Interviewer: The target is an Imm50 family immunity protein from Actinokineospora.

Target sequence: MTADLTEAISGLDLINLHWDDRGAELSVSFEGPLKRPFSPDEPDHDHVRLRLSFTGVSEFRVRGWSHIPIDSATVTQTADGVEATFTGPATSAEVTARSVELLAVSTFRLAAP

Starting antibody Fv: VH: EVQLVESGGGLVQPGGSLRLSCAASGFTFSDNAFHWVRQAPGKGLEWVASINAYDGSTSYADSVKGRFTISADTSKNTAYLQMNSLRAEDTAVYYCARQLLTRLSSGVYYNGKIYWGQGTLVTVSS VL: DIQMTQSPSSLSASVGDRVTITCRASQSIGYSLAWYQQKPGKAPKLLIYSADDLESGVPSRFSGSRSGTDFTLTISSLQPEDFATYYCQQFDLSSLRLTFGQGTKVEIK

In silico complex, binder last:
């Protein structure tokens, strides 16, 4: 079930998309203030970074990419795999894939400007 | 401050027993997996055993199955390795390590970093 | 069980050389791989986690990459302090098992 992946990425900024054409893989990175369900690796860490890895990607669309934050994200189990959408005021991304994994969870302390 | 402190190493005769401790502080003990990793003199790193401190599940390397038992006591924030029927080839520095786990309704996922203690020496010799 | 095959077992190189160390997983492990540096008498030191993420305080000459089940640690310009043994390590959550590569000893000429 992928409903908790939607919850895990909720409120985080989409910061990177990486397409690897050799294996039809899409890696999507998120970062933001530390939130449930994540615990800090060290007590003073206040931010989380994570990666979703989609494999067996059959469809990937991106429209209007910009640095504007994603304000809605879903990851949904389908009969044949998974579908994901990431939507912001000026950005839309859609993924259809065989599977998805949550990878590379880490926490850090954000440096002051 | 996050700390892992191994203890309980020493000299023991073949066939003997020893219990290693890994005292943890500075983090939520039950949110972690704990690992024992050993390194014989002049050799590489060898995984020995792991425990998920949340659900108590365990796993063991084939070389130690039936002889070693990993356990965790959440009330003491300590992981243990009970080593029985010790052999000369068990001589090594034993490291404790921990890894934070993220629990979702879809499953358990690992955090990418593993944190290590400084090790405790076990010598099995007649 | 997942097996990690690390190569080479040792190498000699000069200061300034580009050094490449590889690990091959026996099955797909995604990005679940770390690289460690170990000097004699010391605990292993984390360099790279999640295949390509550089640990804080590690010099930028170290990098990691993934191609399928093949993972690479690269030192872009070898320094004298990089004399050490390097290990790859993966963790399989489903079986709750760690696996280490056999190690690569890097000797500076």
């Amino acid at each position: 079930m992928t409903a908790d992946l939607t919850e895990a990425i909720s409120g985080l900024d989409l910061i990177n998309l990486h397409w690897d054409d050799r294996g039809a893989e899409l890696s999507v990175s998120f970062e933001g203030p530390l939130k449930r369900p994540f615990s800090p690796d060290e007590p003073d860490h206040d931010h989380v970074r994570l990666r979703l890895s989609f494999t067996g990607v059959s469809e990937f669309r991106v429209r209007g990419w910009s640095h504007i934050p994603i304000d809605s994200a879903t990851v949904t189990q389908t009969a044949d795999g998974v579908e994901a959408t990431f939507t912001g005021p000026a950005t839309s991304a859609e993924v259809t894939a065989r599977s998805v994994e949550l990878l590379a969870v880490s926490t850090f302390r954000l440096a002051a400007p | 401050e996050v700390q892992l402190v191994e203890s309980g190493g020493g000299l023991v005769q073949p066939g003997g027993s020893l219990r290693l401790s890994c005292a943890a502080s500075g983090f939520t003990f039950s949110d972690n997996a704990f690992h024992w990793v050993r390194q014989a003199p002049g050799k590489g790193l060898e995984w020995v055993a792991s425990i998920n401190a949340y659900d108590g599940s365990t796993s063991y390397a084939d070389s130690v199955k039936g002889r070693f038992t990993i356990s965790a006591d959440t009330s003491k924030n300590t992981a243990y390795l009970q080593m029985n029927s010790l052999r000369a080839e068990d001589t090594a520095v034993y490291y404790c390590a921990r890894q934070l786990l993220t629990r979702l309704s879809s499953g358990v996922y690992y955090n990418g970093k593993i944190y290590w203690g400084q090790g405790t020496l076990v010598t099995v010799s007649s | 069980d997942i097996q990690m095959t690390q190569s080479p077992s040792s190498l000699s190189a000069s200061v300034g050389d580009r050094v490449t160390i590889t690990c091959r997983a026996s099955q797909s492990i995604g990005y679940s791989l770390a690289w460690y540096q170990q000097k004699p008498g010391k605990a292993p030191k984390l360099l790279i986690y999640s295949a390509d993420d550089l640990e804080s305080g590690v010099p930028s000459r170290f990098s990691g990459s993934r191609s399928g089940t093949d993972f690479t640690l690269t030192i872009s310009s070898l320094q004298p302090e990089d004399f050490a043994t390097y290990y790859c390590q993966q963790f399989d959550l489903s079986s709750l098992r760690l696996t280490f590569g056999q190690g690569t000893k890097v000797e500076i000429k």

Designer: Every structure and binding outcome here is a computed prediction, not a measurement.

Interviewer: Numbering each chain sequentially, would heavy N111W hurt binding?

Designer: Yes, it's predicted to hurt badly. In CDR-H3, the asparagine hydrogen-bonds to target D41 and rests against V105. With tryptophan, no reliable bound arrangement emerges, perhaps because the rings cannot fit.

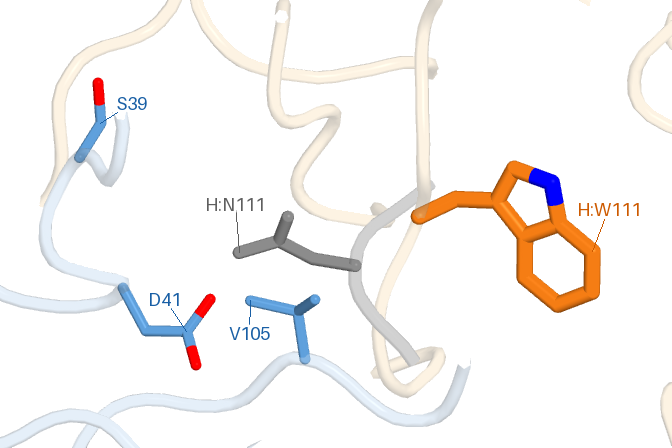
Heavy N111W beside target S39, D41 and V105, with the old side chain gray, the new orange and target residues blue. The close-ups each come from a single predicted structure, whose polar contacts are dashed; the text follows the consensus of the predictions, so the two can differ.

Interviewer: Is heavy L104R with light Y31E a gain or a loss?

Designer: A large predicted loss. Heavy L104 in CDR-H3 touches target D4 and P37, while light Y31 in CDR-L1 meets target L103. Charges may suit that packing poorly, but the candidate's placement is uncertain, and neither mutation can be blamed alone.

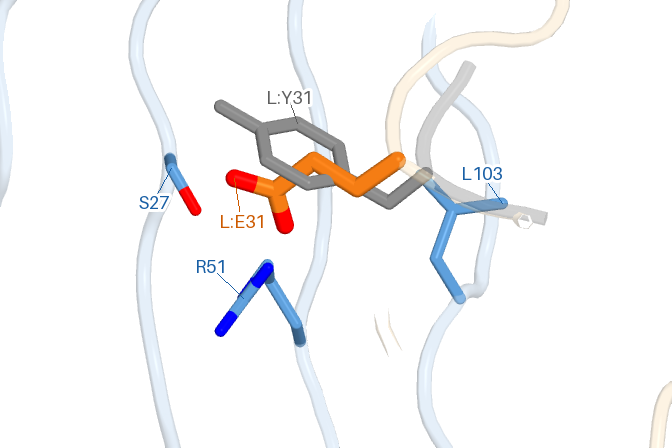
Light Y31E, overlaid on the earlier pose, near target S27, R51 and L103.

Interviewer: Is the light Y31I candidate a stronger binder?

Designer: No, it's expected to bind about as well, so the tyrosine stays. Isoleucine keeps the contact with target L103 and adds R51 and A104 without benefit. The aromatic ring seems dispensable.

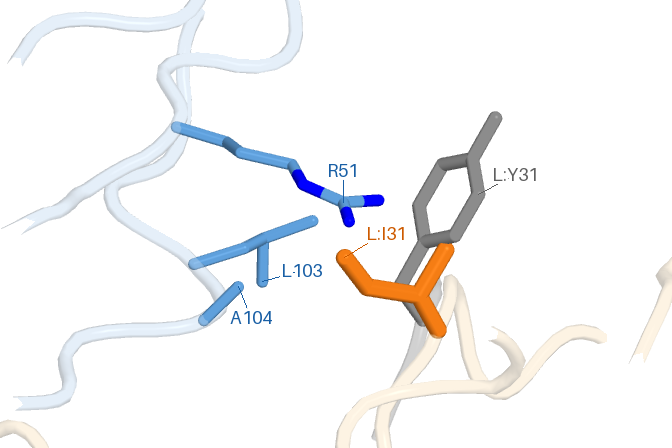
Light Y31I with target R51, L103 and A104.

Interviewer: Would heavy S106F weaken binding?

Designer: Yes, severely, by prediction. This CDR-H3 serine hydrogen-bonds to target D4 through backbone and side chain. Phenylalanine removes the hydroxyl and adds bulk, which may explain why no convincing complex forms.

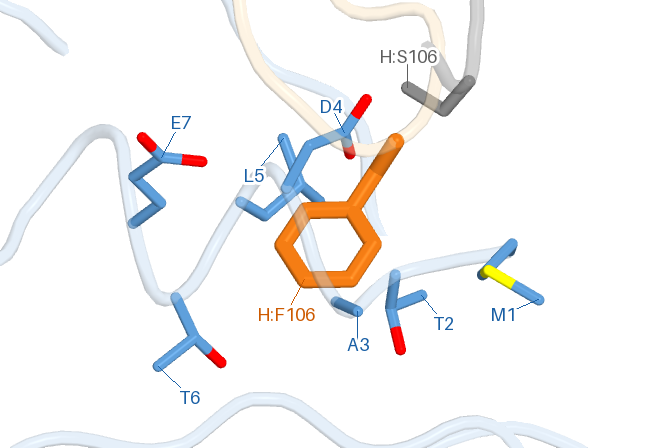
Heavy S106F, overlaid on the earlier pose, beside target M1 through E7.

Interviewer: Is heavy N111M a gain or a loss?

Designer: A large modelled loss, with no dependable pose. Methionine is flexible, but it is longer than asparagine and cannot donate the hydrogen bond to target D41. Either difference could matter.

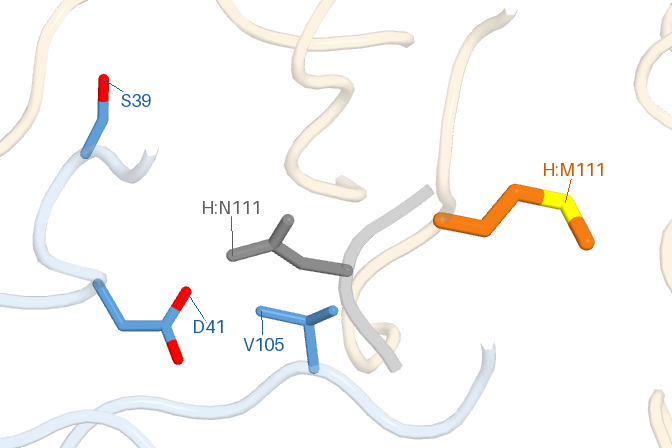
Heavy N111M with target S39, D41 and V105.

Interviewer: Does heavy L100Y with heavy S105T make a stronger binder?

Designer: No, a much weaker one is predicted. In CDR-H3, L100 lies against target S39 and D41, and heavy S105 hydrogen-bonds to target D4. Both replacements add bulk, so crowding is plausible, but the pose is too uncertain to say where.

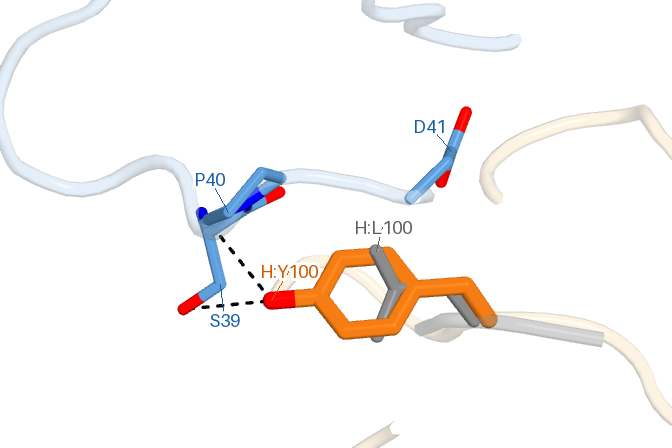
Heavy L100Y with target S39, P40 and D41.

Interviewer: Would light L93R hurt binding?

Designer: No, it's predicted to help, actually. The CDR-L3 leucine has no lasting target contact, whereas the longer, positive arginine forms a salt bridge with target E101. This candidate becomes the best design so far.

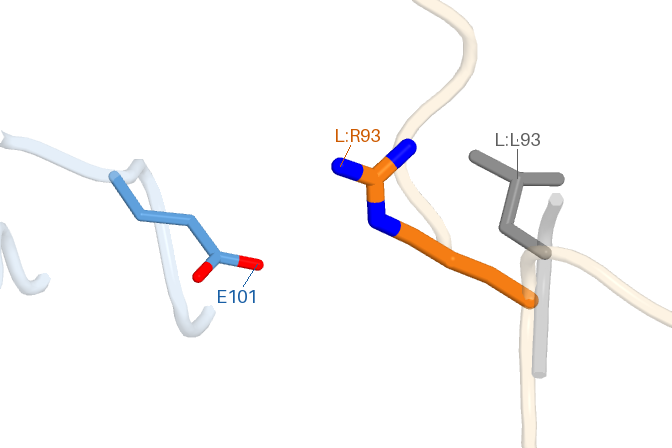
Light L93R with target E101.

Interviewer: On that background, is heavy N111W a gain or a loss?

Designer: Again a large predicted loss. Asparagine still contacts target D41 and V105, and tryptophan again leaves the complex unresolved. The light-chain arginine does not rescue it.

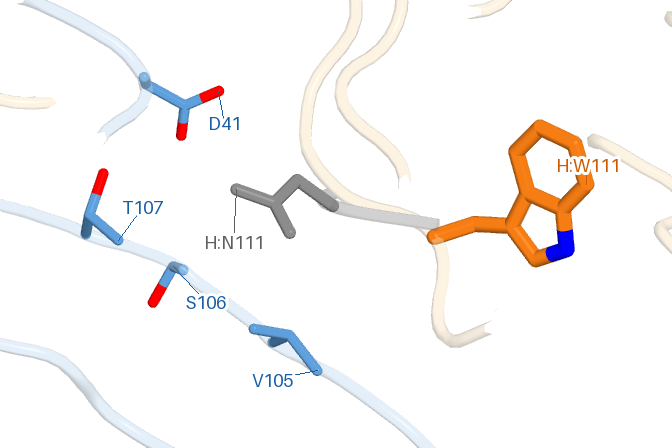
Heavy N111W, overlaid on the earlier pose, near target D41, V105, S106 and T107.

Interviewer: Is the heavy D31L candidate stronger?

Designer: No, it's computed to be far weaker. In the best design so far, this CDR-H1 aspartate hydrogen-bonds to target S39. Leucine cannot replace that bond and finds no stable partner. Heavy Y115 also loses target E42, and new contacts elsewhere apparently fail to compensate.

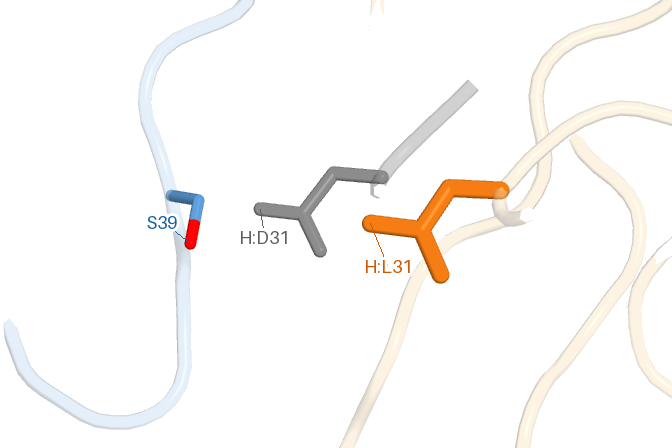
Heavy D31L with target S39.

Interviewer: Would heavy L100T with light Y31L hurt binding?

Designer: No, it's predicted to help greatly, and both mutations join the best design so far. Heavy position 100 trades packing along target S39, P40 and D41 for a hydrogen bond to D41; a small hydroxyl plausibly suits this polar loop. Light position 31 gives up target R51, keeps L103 and bonds through its own backbone to E101.

The binder also shifts. Heavy L104 and S105 reach target E7, while the side chains of heavy S105 and N111 lose their bonds to target D4 and D41, respectively. Neither mutation can be credited alone.

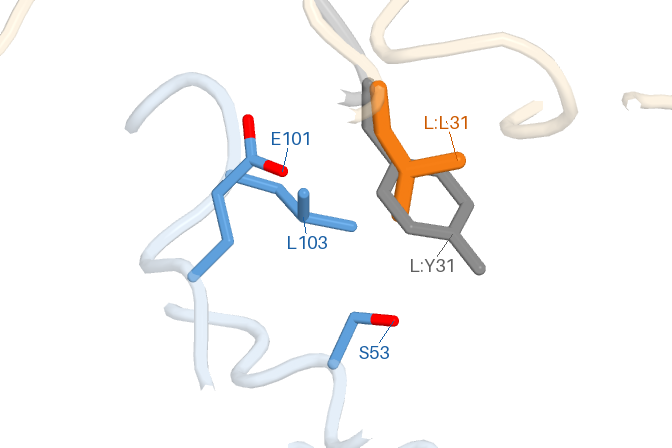
Light Y31L, with the old binder overlaid on the new pose, near target S53, E101 and L103.

Interviewer: Is heavy D31H with heavy K113W a gain or a loss?

Designer: A large expected loss. Heavy D31 hydrogen-bonds to target S39, while K113 in CDR-H3 only grazes target D41, V105 and S106. No trustworthy pose results, so a disrupted bond and excess bulk both remain possible causes.

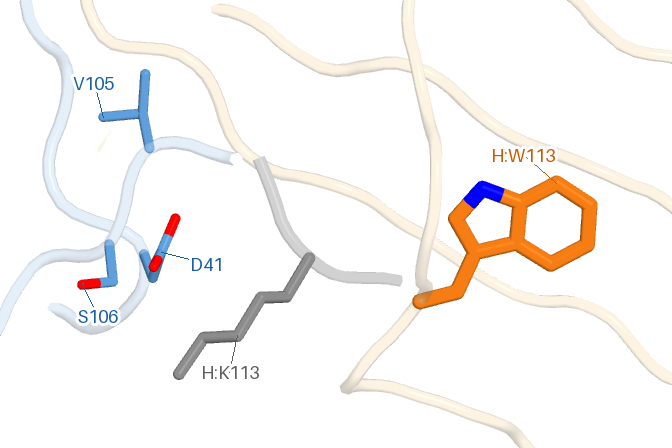
Heavy K113W, overlaid on the earlier pose, near target D41, V105 and S106.

Interviewer: Does light S50Y make a stronger binder?

Designer: No, a far weaker one in the prediction. The CDR-L2 serine touches target L103 and bonds to the A104 backbone. Tyrosine bonds to the backbone of target A104 and V105, but heavy L104 and S105 lose contacts with target E7, and heavy Y110 loses its bond to target D4. Accommodating the ring may cost those distant interactions.

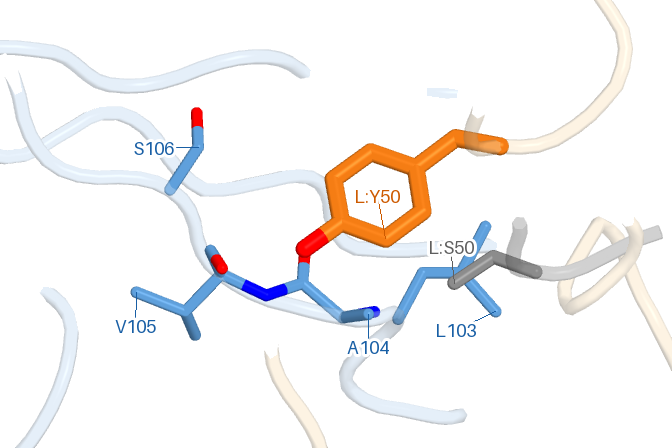
Light S50Y with target L103, A104, V105 and S106.

Interviewer: Would light S50K with light D53E hurt?

Designer: Yes, predicted binding drops sharply. The glutamate, also in CDR-L2, preserves the salt bridge to target R51, and the lysine bonds to the backbone of target L103 instead of A104. Yet the same heavy-chain contacts with target E7 and D4 disappear. That fits a size limit at light position 50, though the glutamate may contribute.

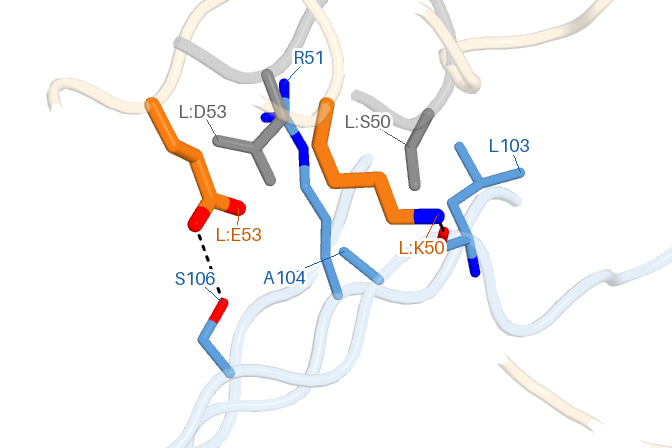
Light S50K and D53E with target R51, L103, A104 and S106.

Interviewer: Is heavy L104I a gain or a loss?

Designer: A predicted loss. Isoleucine retains target D4 and P37 but misses E7. The binder shifts, regaining some earlier contacts while losing the bonds from heavy S105 to target E7 and heavy Y110 to target D4. Both side chains are hydrophobic, so the difference probably lies in where they branch.

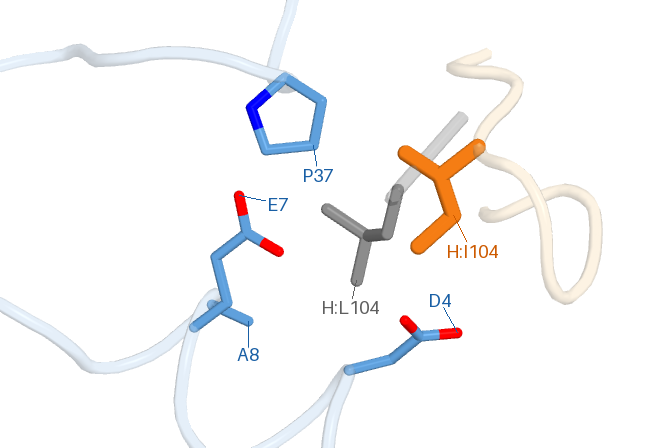
Heavy L104I with target D4, E7, A8 and P37.

Interviewer: Is the candidate with heavy N111R and heavy Y115W stronger?

Designer: No, it's modelled as much weaker. Tryptophan at CDR-H3 position 115 lies against target D41, as tyrosine does. Arginine, however, loses the backbone-to-backbone bond with target V105, and heavy L104 lets go of target E7 and P37. This fits position 111 resisting larger residues, although the mutations aren't separated.

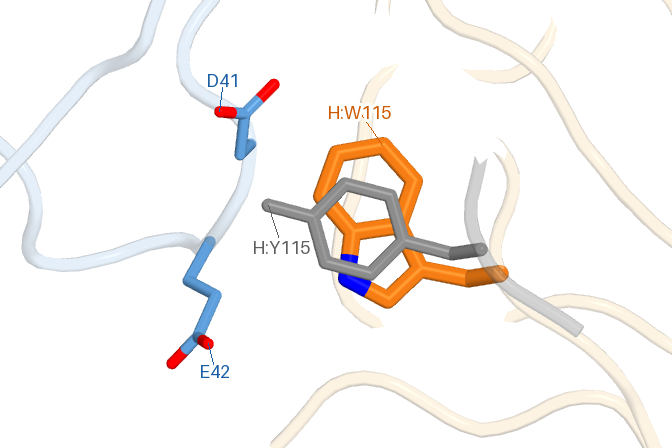
Heavy Y115W with target D41 and E42.

Interviewer: Would heavy K113Y hurt binding?

Designer: Yes, it's predicted to hurt greatly. Where lysine only brushes the target, tyrosine rests on its D41 and hydrogen-bonds to E42. But the binder moves, and heavy L104 and S105 lose target E7, which may outweigh the local gain.

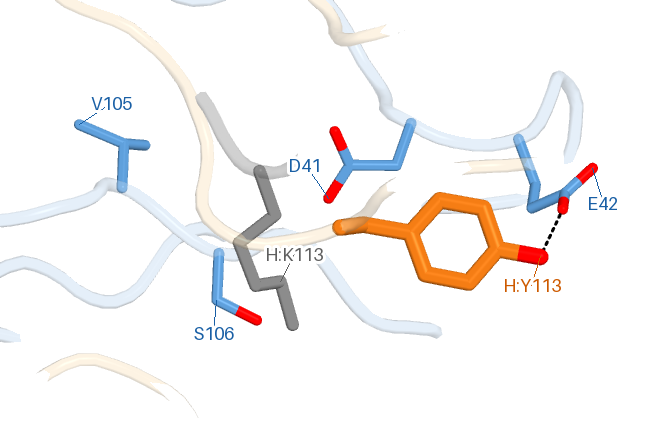
Heavy K113Y with target D41, E42, V105 and S106.

Interviewer: Which design is best overall?

Designer: The one carrying heavy L100T, light Y31L and light L93R, predicted to bind far better than the start, with a confidently modelled interface.

Its sequence: VH: EVQLVESGGGLVQPGGSLRLSCAASGFTFSDNAFHWVRQAPGKGLEWVASINAYDGSTSYADSVKGRFTISADTSKNTAYLQMNSLRAEDTAVYYCARQTLTRLSSGVYYNGKIYWGQGTLVTVSS VL: DIQMTQSPSSLSASVGDRVTITCRASQSIGLSLAWYQQKPGKAPKLLIYSADDLESGVPSRFSGSRSGTDFTLTISSLQPEDFATYYCQQFDRSSLRLTFGQGTKVEIK

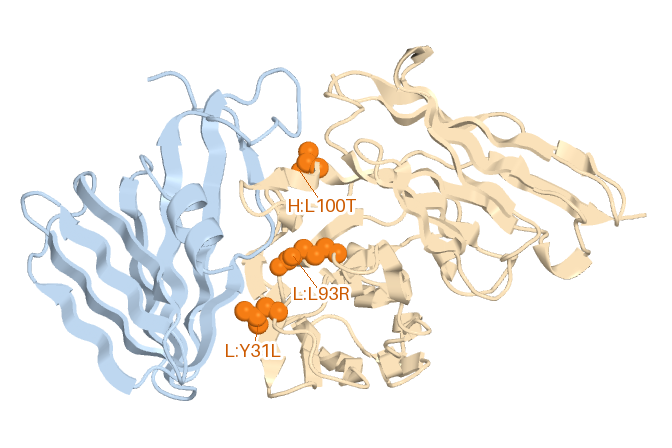
The final complex, with the target pale blue, the binder pale orange and the mutated side chains as orange spheres.

Interviewer: What does this target want from a binder?

Designer: The predictions favor short polar partners for the target's loop: heavy D31 for target S39 and heavy T100 for target D41. At the helix bearing target D4 and E7, they favor leucine at heavy 104, with hydrogen bonds from heavy S105, S106 and Y110.

Along target E101 to V105, they favor hydrophobic light L31, small light S50 and compact heavy N111. Complementary charges sit nearby, with light D52 and D53 facing target R51 and light R66 facing target E25. Light R93 is favored when introduced, though its salt bridge is absent from the final model.

The predictions disfavor larger residues at heavy 106, 111 and 113 or light 50, and leucine at heavy 31. They also disfavor new local contacts that come at the expense of CDR-H3's hold on target E7.